Target, a DUF2071 domain-containing protein from Bacillaceae: MYFELNETKHRPFPLPKSPWVLTQVWNDMLFLHYQIDPTLLRPYVPEELEIDSYEGKAWISIIPFKITKMRARGLPHFPYLHTYLELNVRTYVKYKGVPGIYFFSLDADKLLAVLGAQVGLGLPYKKAHMYFQQERDQFYFQSVRESNKKTYQLDVHYERKQILYEPLPNSLDFWLLERYSMYSIWGDLIIRGDIHHDQWKVSMVHAHISTNTMLDFLGDETLDPAPQHMHYSRRKRFLFFPPKIVGKIKHSTDK

Starting nanobody, numbered sequentially along its chain: QVQLVESGGGLVQAGGSLRLSCAASGFTGGYNILYWYRQAPGKEREWVAAINVSKGTTEYADSVKGRFTISRDNAKNTVYLQMNSLKPEDTAVYYCYVVGTGVYWGQGTQVTVSA

Co-folded model of the target and the binder:
């Protein structure tokens, strides 16, 4: 039914054989990309996950967007959970040769979305207070949450531009965007969730960031406050496949 | 191996013109967009113009629209920024910027517009 399932040539690995279990549409996505030395990132990523790098540098992305059309396979949209705001902070990893995404946080403005995903997937969903406004090509996104006596906040205005492109193979843009697995930790288990979408088409964007403390968990060795790269995308449907246990957390002392 | 080299900066009187060049080499995988940015003393780096090098589509910041024109010469792997009707507010270091196999900035070229 979804045309995205017919578009698979851009995937690094075949489409999963199992049927998808959840779908959602991401809307008006802003991607803020920050380059970081992998050694500065290492303490914040589980040891068993290899930090993925592009020409010797790791990357962290901050992604505010609106979710619509969320549903489980075989069910209609839930009236309360089919639309909500989300703000992801993620980095890029590999496990056993399979590249993917590791989320530091997935903030959402609806509590039921937070609880459902957190229990079932081990994803670090957190409740935040959010505001989103659009006027033509202009967007305003605001998010605030309190966590561990710190305030994590994003306040950004962005304008999409008319130049569109599909990232070239082997480009940094392709490496950042064409990700088809996500990794999470549930107890001592490493969980892989496979995802699918059609190839990215993105546009230039300009952003003015009034406030951004979303990366403050990294401490004093932090990044340039300005992102090194940005994208906008209007719409992307994601299809999520059943999660798999792919390993366990252990220490060098065989814990 | 990847190089971005800007040239063409200088001192010019208000109302004058300059043409900046960005020569790009060593991009074996190609790139989609070449951007011009500028940074005035004590200010944040700001975007000026961009061109999709394969399609030729262009976009400009509002502050320069109608005065600046970005163009390309694919045979020379060079992108140009024609700056007309220059104002003192245009005084900055101008950088070209490309995302290809990584993020690449040129070293910049100084443009100074005297009143």
């Amino acid at each position: 039914m979804y045309f995205e399932l017919n578009e698979t040539k851009h995937r690094p690995f075949p489409l999963p054989k199992s049927p998808w279990v959840l779908t959602q549409v991401w809307n008006d996505m802003l991607f803020l990309h920050y380059q970081i030395d992998p050694t500065l990132l290492r303490p914040y990523v589980p040891e068993e996950l290899e930090i993925d790098s592009y020409e010797g540098k790791a990357w962290i992305s901050i992604i505010p967007f609106k979710i619509t059309k969320m549903r489980a396979r075989g069910l209609p949209h839930f009236p309360y959970l089919h639309t909500y705001l989300e703000l992801n902070v993620r980095t890029y990893v590999k496990y056993k040769g399979v590249p993917g995404i590791y989320f530091f946080s997935l903030d959402a403005d609806k509590l039921l979305a937070v609880l459902g995903a957190q229990v079932g997937l081990g994803l670090p969903y957190k409740k935040a207070h959010m505001y989103f406004q659009q006027e033509r090509d202009q967007f305003y996104f605001q998010s605030v949450r309190e966590s561990n006596k710190k305030t994590y906040q994003l306040d950004v205005h962005y304008e999409r531009k008319q130049i569109l492109y599909e990232p070239l193979p082997n480009s940094l843009d392709f490496w950042l965007l064409e990700r088809y697995s996500m990794y999470s930790i549930w107890g001592d288990l490493i969980i892989r969730g496979d995802i699918h979408h059609d190839q990215w088409k993105v546009s230039m964007v300009h952003a003015h960031i009034s406030t951004n403390t979303m990366l403050d968990f990294l401490g004093d060795e932090t990044l340039d406050p300005a992102p090194q790269h940005m994208h906008y995308s209007r719409r992307k449907r994601f299809l999520f496949f059943p999660p798999k246990i792919v390993g366990k957390i252990k220490h060098s002392t065989d814990k | 191996q990847v190089q971005l080299v800007e040239s063409g900066g200088g001192l010019v009187q208000a109302g004058g013109s300059l043409r900046l060049s960005c020569a790009a080499s060593g991009f074996t995988g190609g790139y989609n967009i070449l951007y011009w940015y500028r940074q005035a003393p004590g200010k944040e780096r700001e975007w000026v113009a961009a061109i999709n090098v394969s399609k030729g589509t262009t976009e400009y910041a509002d502050s320069v629209k109608g005065r600046f024109t970005i163009s390309r010469d694919n045979a020379k792997n060079t992108v140009y920024l024609q700056m007309n009707s220059l104002k003192p507010e245009d005084t900055a270091v101008y950088y070209c910027y490309v995302v290809g196999t990584g993020v690449y900035w040129g070293q910049g070229t100084q443009v100074t517009v005297s009143a």

All structures and outcomes here are computed predictions, not laboratory measurements.

## Candidate 1

A50M/N52W/E59G/Y97H is predicted to bind far worse than the starting design, and cannot be placed reliably on the target. In the starting nanobody, Ala50 in CDR2 rests against the target's Met204, Glu59 hydrogen-bonds to the backbone of Gln162 and Ile163, and Tyr97 in CDR3 bonds to Gln228 and His229. Glycine cannot replace Glu59's side-chain bonds, histidine is shorter than tyrosine, and the larger residues at 50 and 52 may crowd the interface.

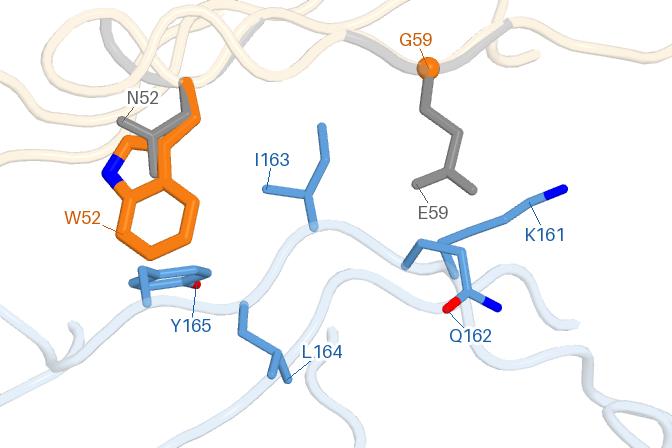
N52W/E59G on the earlier pose near target residues Lys161 to Tyr165, with old side chains gray, new ones orange and the target's blue. Throughout, dashed lines are the polar contacts of just the one model drawn; only those that persist from model to model count as bonds in the text.

## Candidate 2

With G102T/Y104R, both in CDR3, the modelled interaction gets stronger, and this becomes the working design. Tyr104's hydrogen bond to the target's Glu55 gives way to a salt bridge from Arg104, while Thr102 stays peripheral. The charge pairing may help, as may new packing against the target's Ile163, although Glu59 and Tyr97 each lose a hydrogen bond.

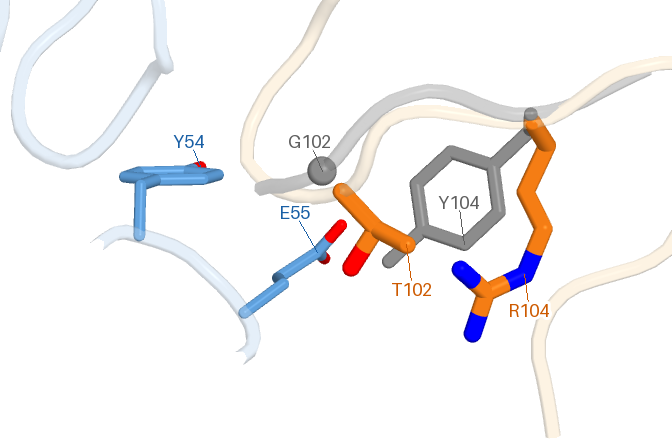
G102T/Y104R beside the target's Tyr54 and Glu55, with the old binder overlaid on the new pose.

## Candidate 3

I33L/G100Y comes out far behind in the prediction, with no dependable binding geometry. In the working design, Ile33 in CDR1 lies against the target's Ile163 and Tyr165, and Gly100 in CDR3 only grazes the surface near Leu172. Leucine keeps the hydrophobic character and tyrosine adds bulk, but these contacts do not explain the setback.

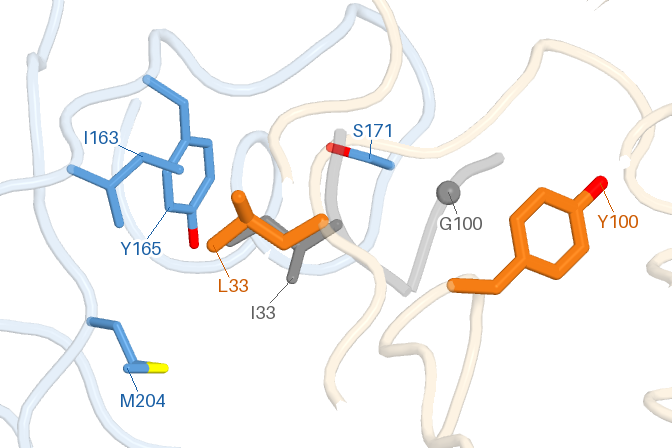
I33L/G100Y with the target's Ile163, Tyr165, Ser171 and Met204.

## Candidate 4

The calculation strongly disfavors G29P/E59K/Y97H/R104Y and finds no convincing placement. Lys59 brings a positive charge to where Glu59 met the target's Lys161 and accepted a backbone hydrogen bond from Gln162, a plausible mismatch. Tyr104 also cannot keep the salt bridge to the target's Glu55, so the cost may be shared.

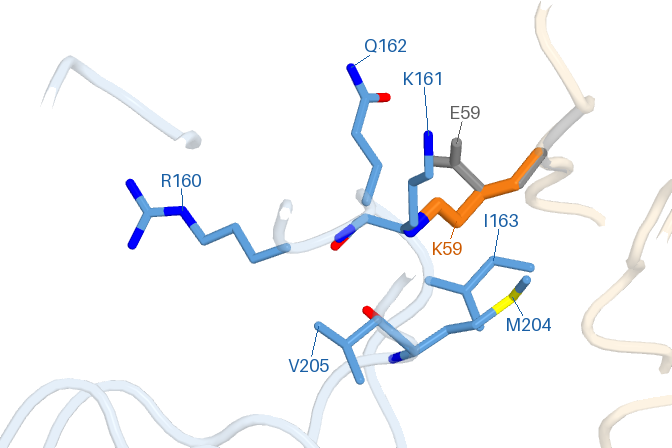
E59K on the earlier pose, near the target's Lys161, Gln162, Ile163 and Met204.

## Candidate 5

I51E/Y97R/V103L is predicted to bind much worse, and its position on the target is uncertain. The nanobody's Ile51 and Tyr97 make only slight contact in the working design, while Val103 leans on the target's Leu172. Putting charges in place of two largely hydrophobic side chains could disturb the nanobody's own packing.

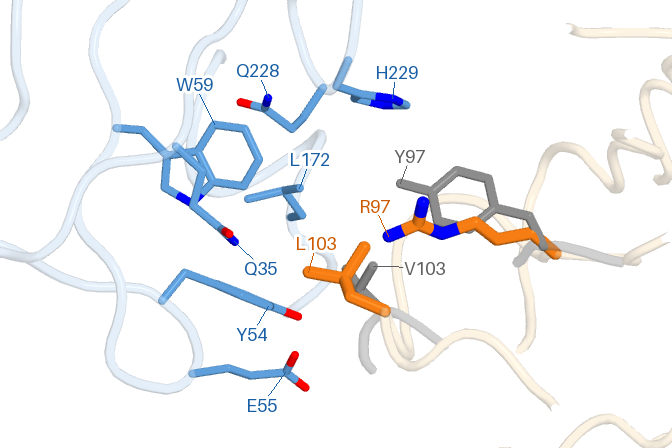
V103L/Y97R on the earlier pose, near the target's Trp59, Leu172, Gln228 and His229.

## Candidate 6

For Y31E/V99T/V103I/R104Y, the modelled interaction gets much weaker, leaving no trustworthy complex. Val99 in CDR3 had nestled against the target's Leu172 and His229, and threonine, though similar in shape, brings a hydroxyl to that nonpolar contact. The neighboring Val103 grows and Arg104's charge disappears, so no single change can be blamed.

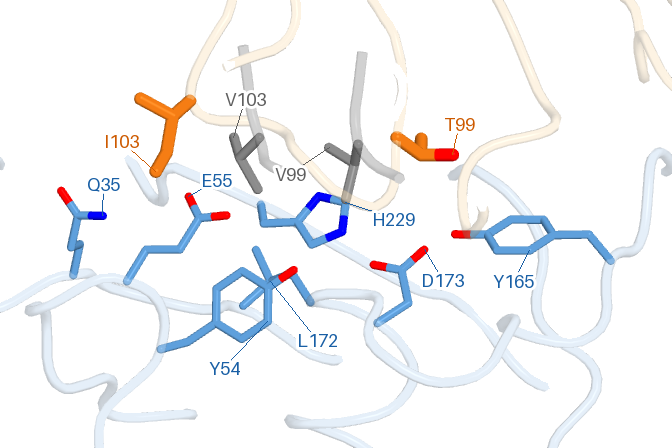
V99T/V103I with the target's Tyr54, Tyr165, Leu172 and His229.

## Candidate 7

I33L/G100Y/T102S falls far behind the working design in the prediction, again without a reliable placement. Thr102 only brushes the target's Tyr54 and Glu55, and trimming it to serine does not rescue the pair of changes from candidate 3.

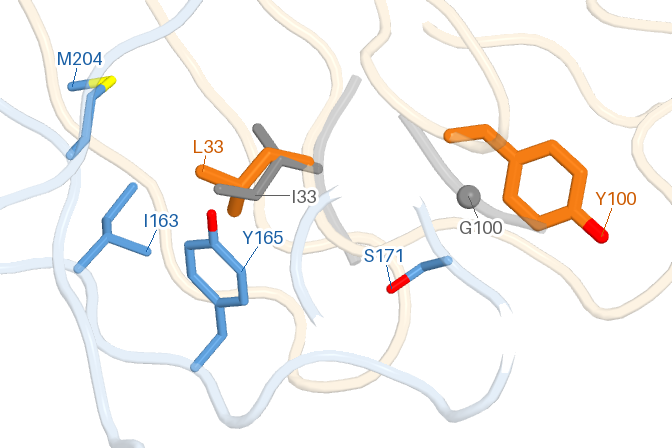
G100Y/I33L near the target's Ile163, Tyr165, Ser171 and Met204.

## Candidate 8

G30S/I33L/G100Y/T102G is predicted to bind better and becomes the working design. The nanobody settles differently: Ser30 in CDR1 now meets the target's Leu168, Asn170 and Ser171, and Asn32 gains hydrogen bonds to Ser171 and Asp173. Leu33 keeps isoleucine's partners, while Tyr100 merely skims the target's Glu55.

The I33L/G100Y pair from candidates 3 and 7 therefore depends on its surroundings. A flexible Gly102 may let CDR3 accommodate the tyrosine, or Ser30 may support the new position; this candidate cannot separate the two.

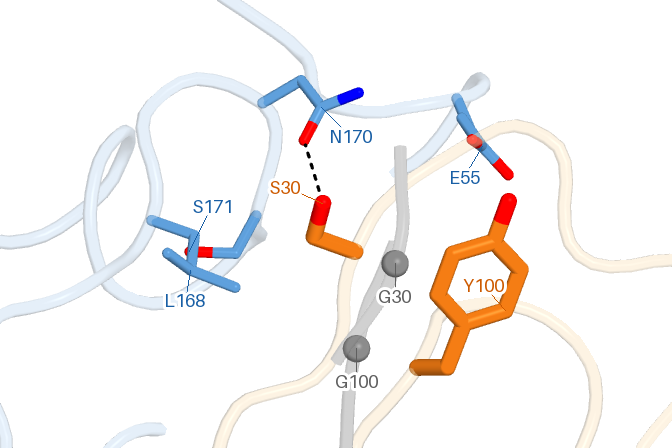
G30S/G100Y near the target's Glu55, Leu168, Asn170 and Ser171, with the old binder overlaid on the new pose.

## Candidate 9

S30G/V53T is heavily disfavored by the calculation. Gly30 gives up most of serine's contact with the target loop from Leu168 to Ser171. Position 53 in CDR2 has no lasting contact as either valine or threonine, so any effect there is probably indirect. The contacts alone do not account for so large a drop.

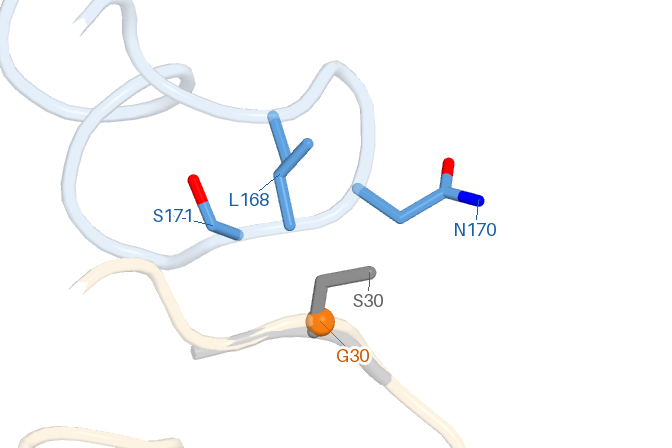
S30G beside the target's Leu168, Asn170 and Ser171.

## Candidate 10

The prediction puts S30N/N32D/T101S/R104Y far behind, with no well-defined complex. The nanobody's Asn32 had hydrogen-bonded to the target's Ser171, Asp173 and Leu168 backbone. Aspartate lacks the amide's hydrogen donor and would bring a negative charge near Asp173, a likely liability. Ser101 also loses a methyl group where threonine touched the target's Tyr54 and Glu55.

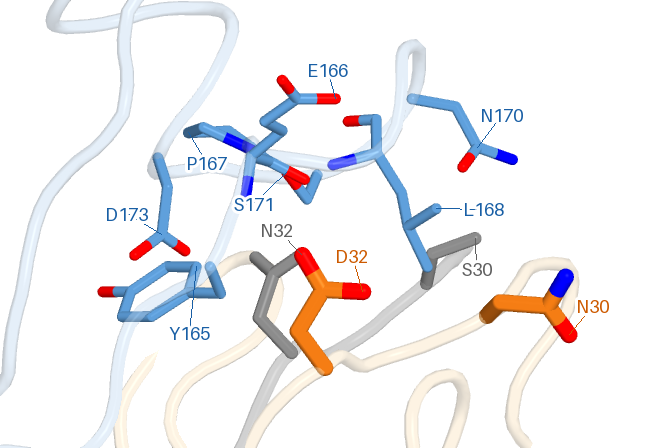
N32D/S30N on the earlier pose, near the target's Tyr165, Leu168, Ser171 and Asp173.

## Candidate 11

N32Q/T57A/Y97E/Y100D is predicted to bind far worse. In a shifted arrangement, the longer Gln32 bonds to the target's Glu166 backbone instead of Asn32's former partners. Glu97 makes no sustained contact, and Val99 leaves the target's His229. Asp100 gains backbone hydrogen bonds to Ser171 and Leu172, but these apparently do not compensate.

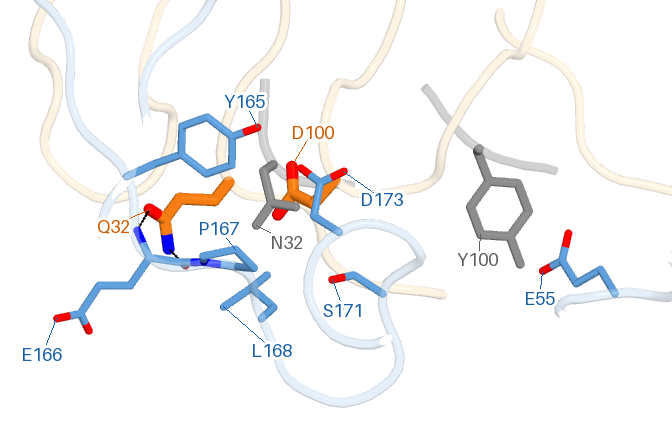
N32Q/Y100D with the target's Glu55, Tyr165, Glu166, Leu168, Ser171 and Asp173.

## Candidate 12

S30G/N52L/R104Y comes out ahead in the prediction and is carried forward as the working design. In CDR2, Asn52's hydrogen bond to the target's Leu164 backbone is exchanged for hydrophobic packing of Leu52 against Ile163. Asn32 trades its bonds to Ser171 and Asp173 for one to the Glu166 backbone, and Tyr97 regains the Gln228 backbone.

Arg104 had already lost its salt bridge, so there was probably little to give up, and Tyr104 also stays clear of the target. Gly30 is tolerated here, unlike in candidate 9. Leu52 is a plausible source of the gain, though it is not tested alone.

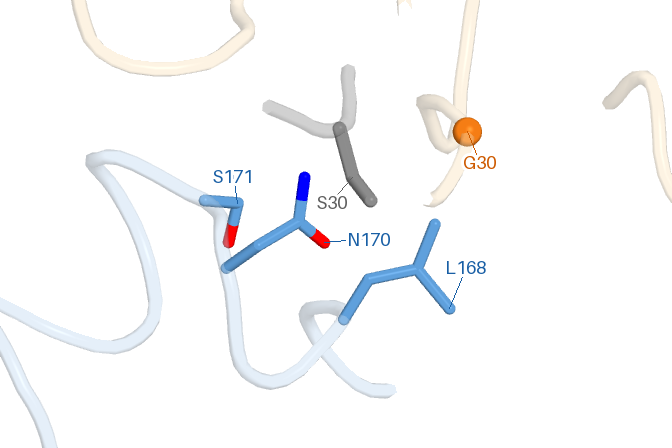
S30G near the target's Leu168, Asn170 and Ser171.

## Candidate 13

With G29Q/L52G, the modelled interaction gets weaker. Gln29 in CDR1 reaches the target's Asn170, but Gly52 has no side chain to cover Ile163. The nanobody's Asn32, Glu59 and Tyr97 each lose a hydrogen bond too, which is consistent with Leu52 helping to seat the wider interface.

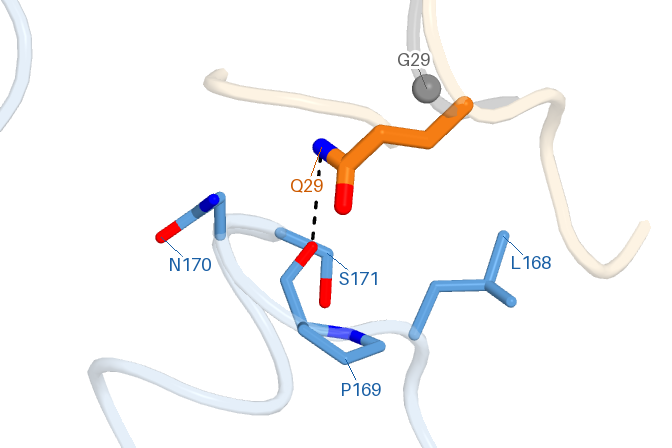
G29Q beside target residues Leu168 to Ser171.

## Candidate 14

The calculation strongly disfavors G29F/V99T, whose placement is unresolved. Phenylalanine adds a large ring where Gly29 lightly touched the target's Leu168 and Asn170. As in candidate 6, Thr99 adds polarity at the contact with Leu172 and His229. The repeat suggests that valine suits this spot better, although both candidates carry other changes.

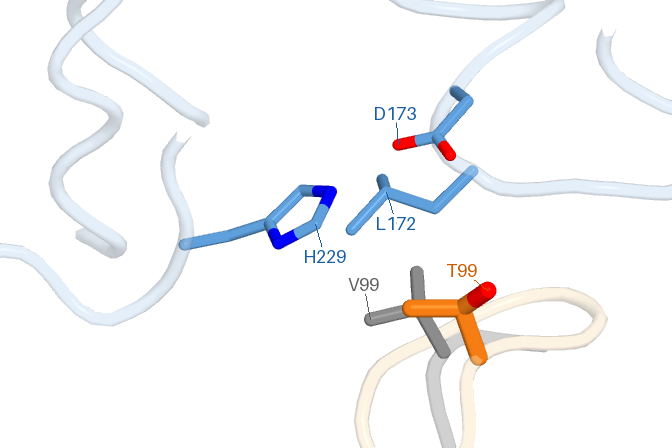
V99T on the earlier pose, near the target's Leu172, Asp173 and His229.

## Candidate 15

L33Y/T57F is predicted to bind much worse. Tyr33 keeps the target's Tyr165 and reaches Met204 but leaves Ile163, which Phe57 touches just as Thr57 did. Leu52 also loses Ile163, and Asn32 loses both its bonds to the target backbone. The two rings may be too bulky for these neighbors to stay seated.

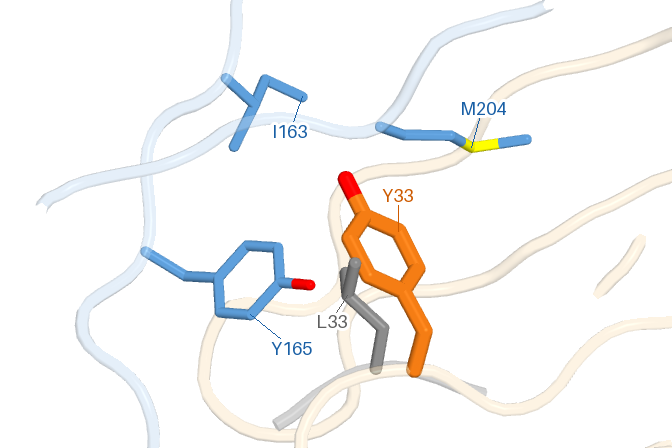
L33Y with the target's Ile163, Tyr165 and Met204.

## The final design

Candidate 12 is the best overall: QVQLVESGGGLVQAGGSLRLSCAASGFTGGYNLLYWYRQAPGKEREWVAAILVSKGTTEYADSVKGRFTISRDNAKNTVYLQMNSLKPEDTAVYYCYVVYTGVYWGQGTQVTVSA

It is predicted to bind far better than the starting nanobody, with a confidently modelled interface. Because the changes at 30, 102 and 104 were reversed, it differs only by I33L/N52L/G100Y.

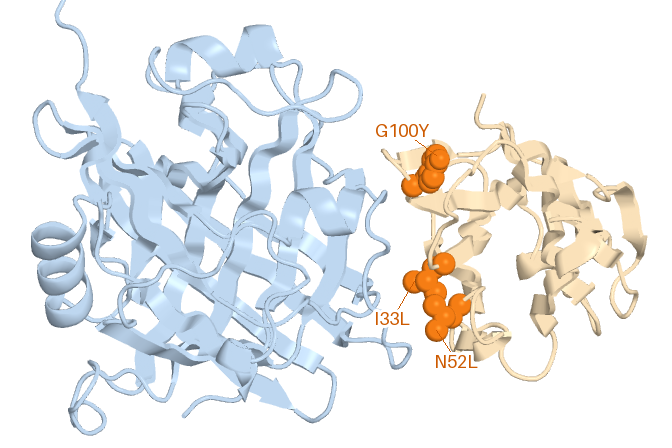
The final complex, with the target pale blue, the nanobody pale orange and side chains that differ from the start as orange spheres.

## What this target wants

The predictions favor aliphatic side chains at nanobody positions 33 and 52: Leu33 against the target's Ile163 and Tyr165, and Leu52 joining Thr57 against Ile163. Nearby, the nanobody's Tyr35, Trp47 and small Ala50 cover the target's Met204.

They also favor keeping the residues that hydrogen-bond to exposed target backbone: Asn32 to Glu166 and Leu168, Glu59 to Gln162 and Ile163, and Tyr97 to Gln228, with a further bond to His229. In CDR3, nonpolar Val99 suits the target's Leu172 and His229. Tyr100 bonds to Leu172 through its backbone, so the role of its ring is unclear, and it is favored only in designs with Gly102. A salt bridge from position 104 is dispensable.

The calculations argue against replacing Asn32, Glu59 or Tyr97, making position 99 polar, stripping the side chain from 52, or placing aromatic rings at both 33 and 57. Each of these warnings comes from combined changes, so it applies most firmly to the combinations tried.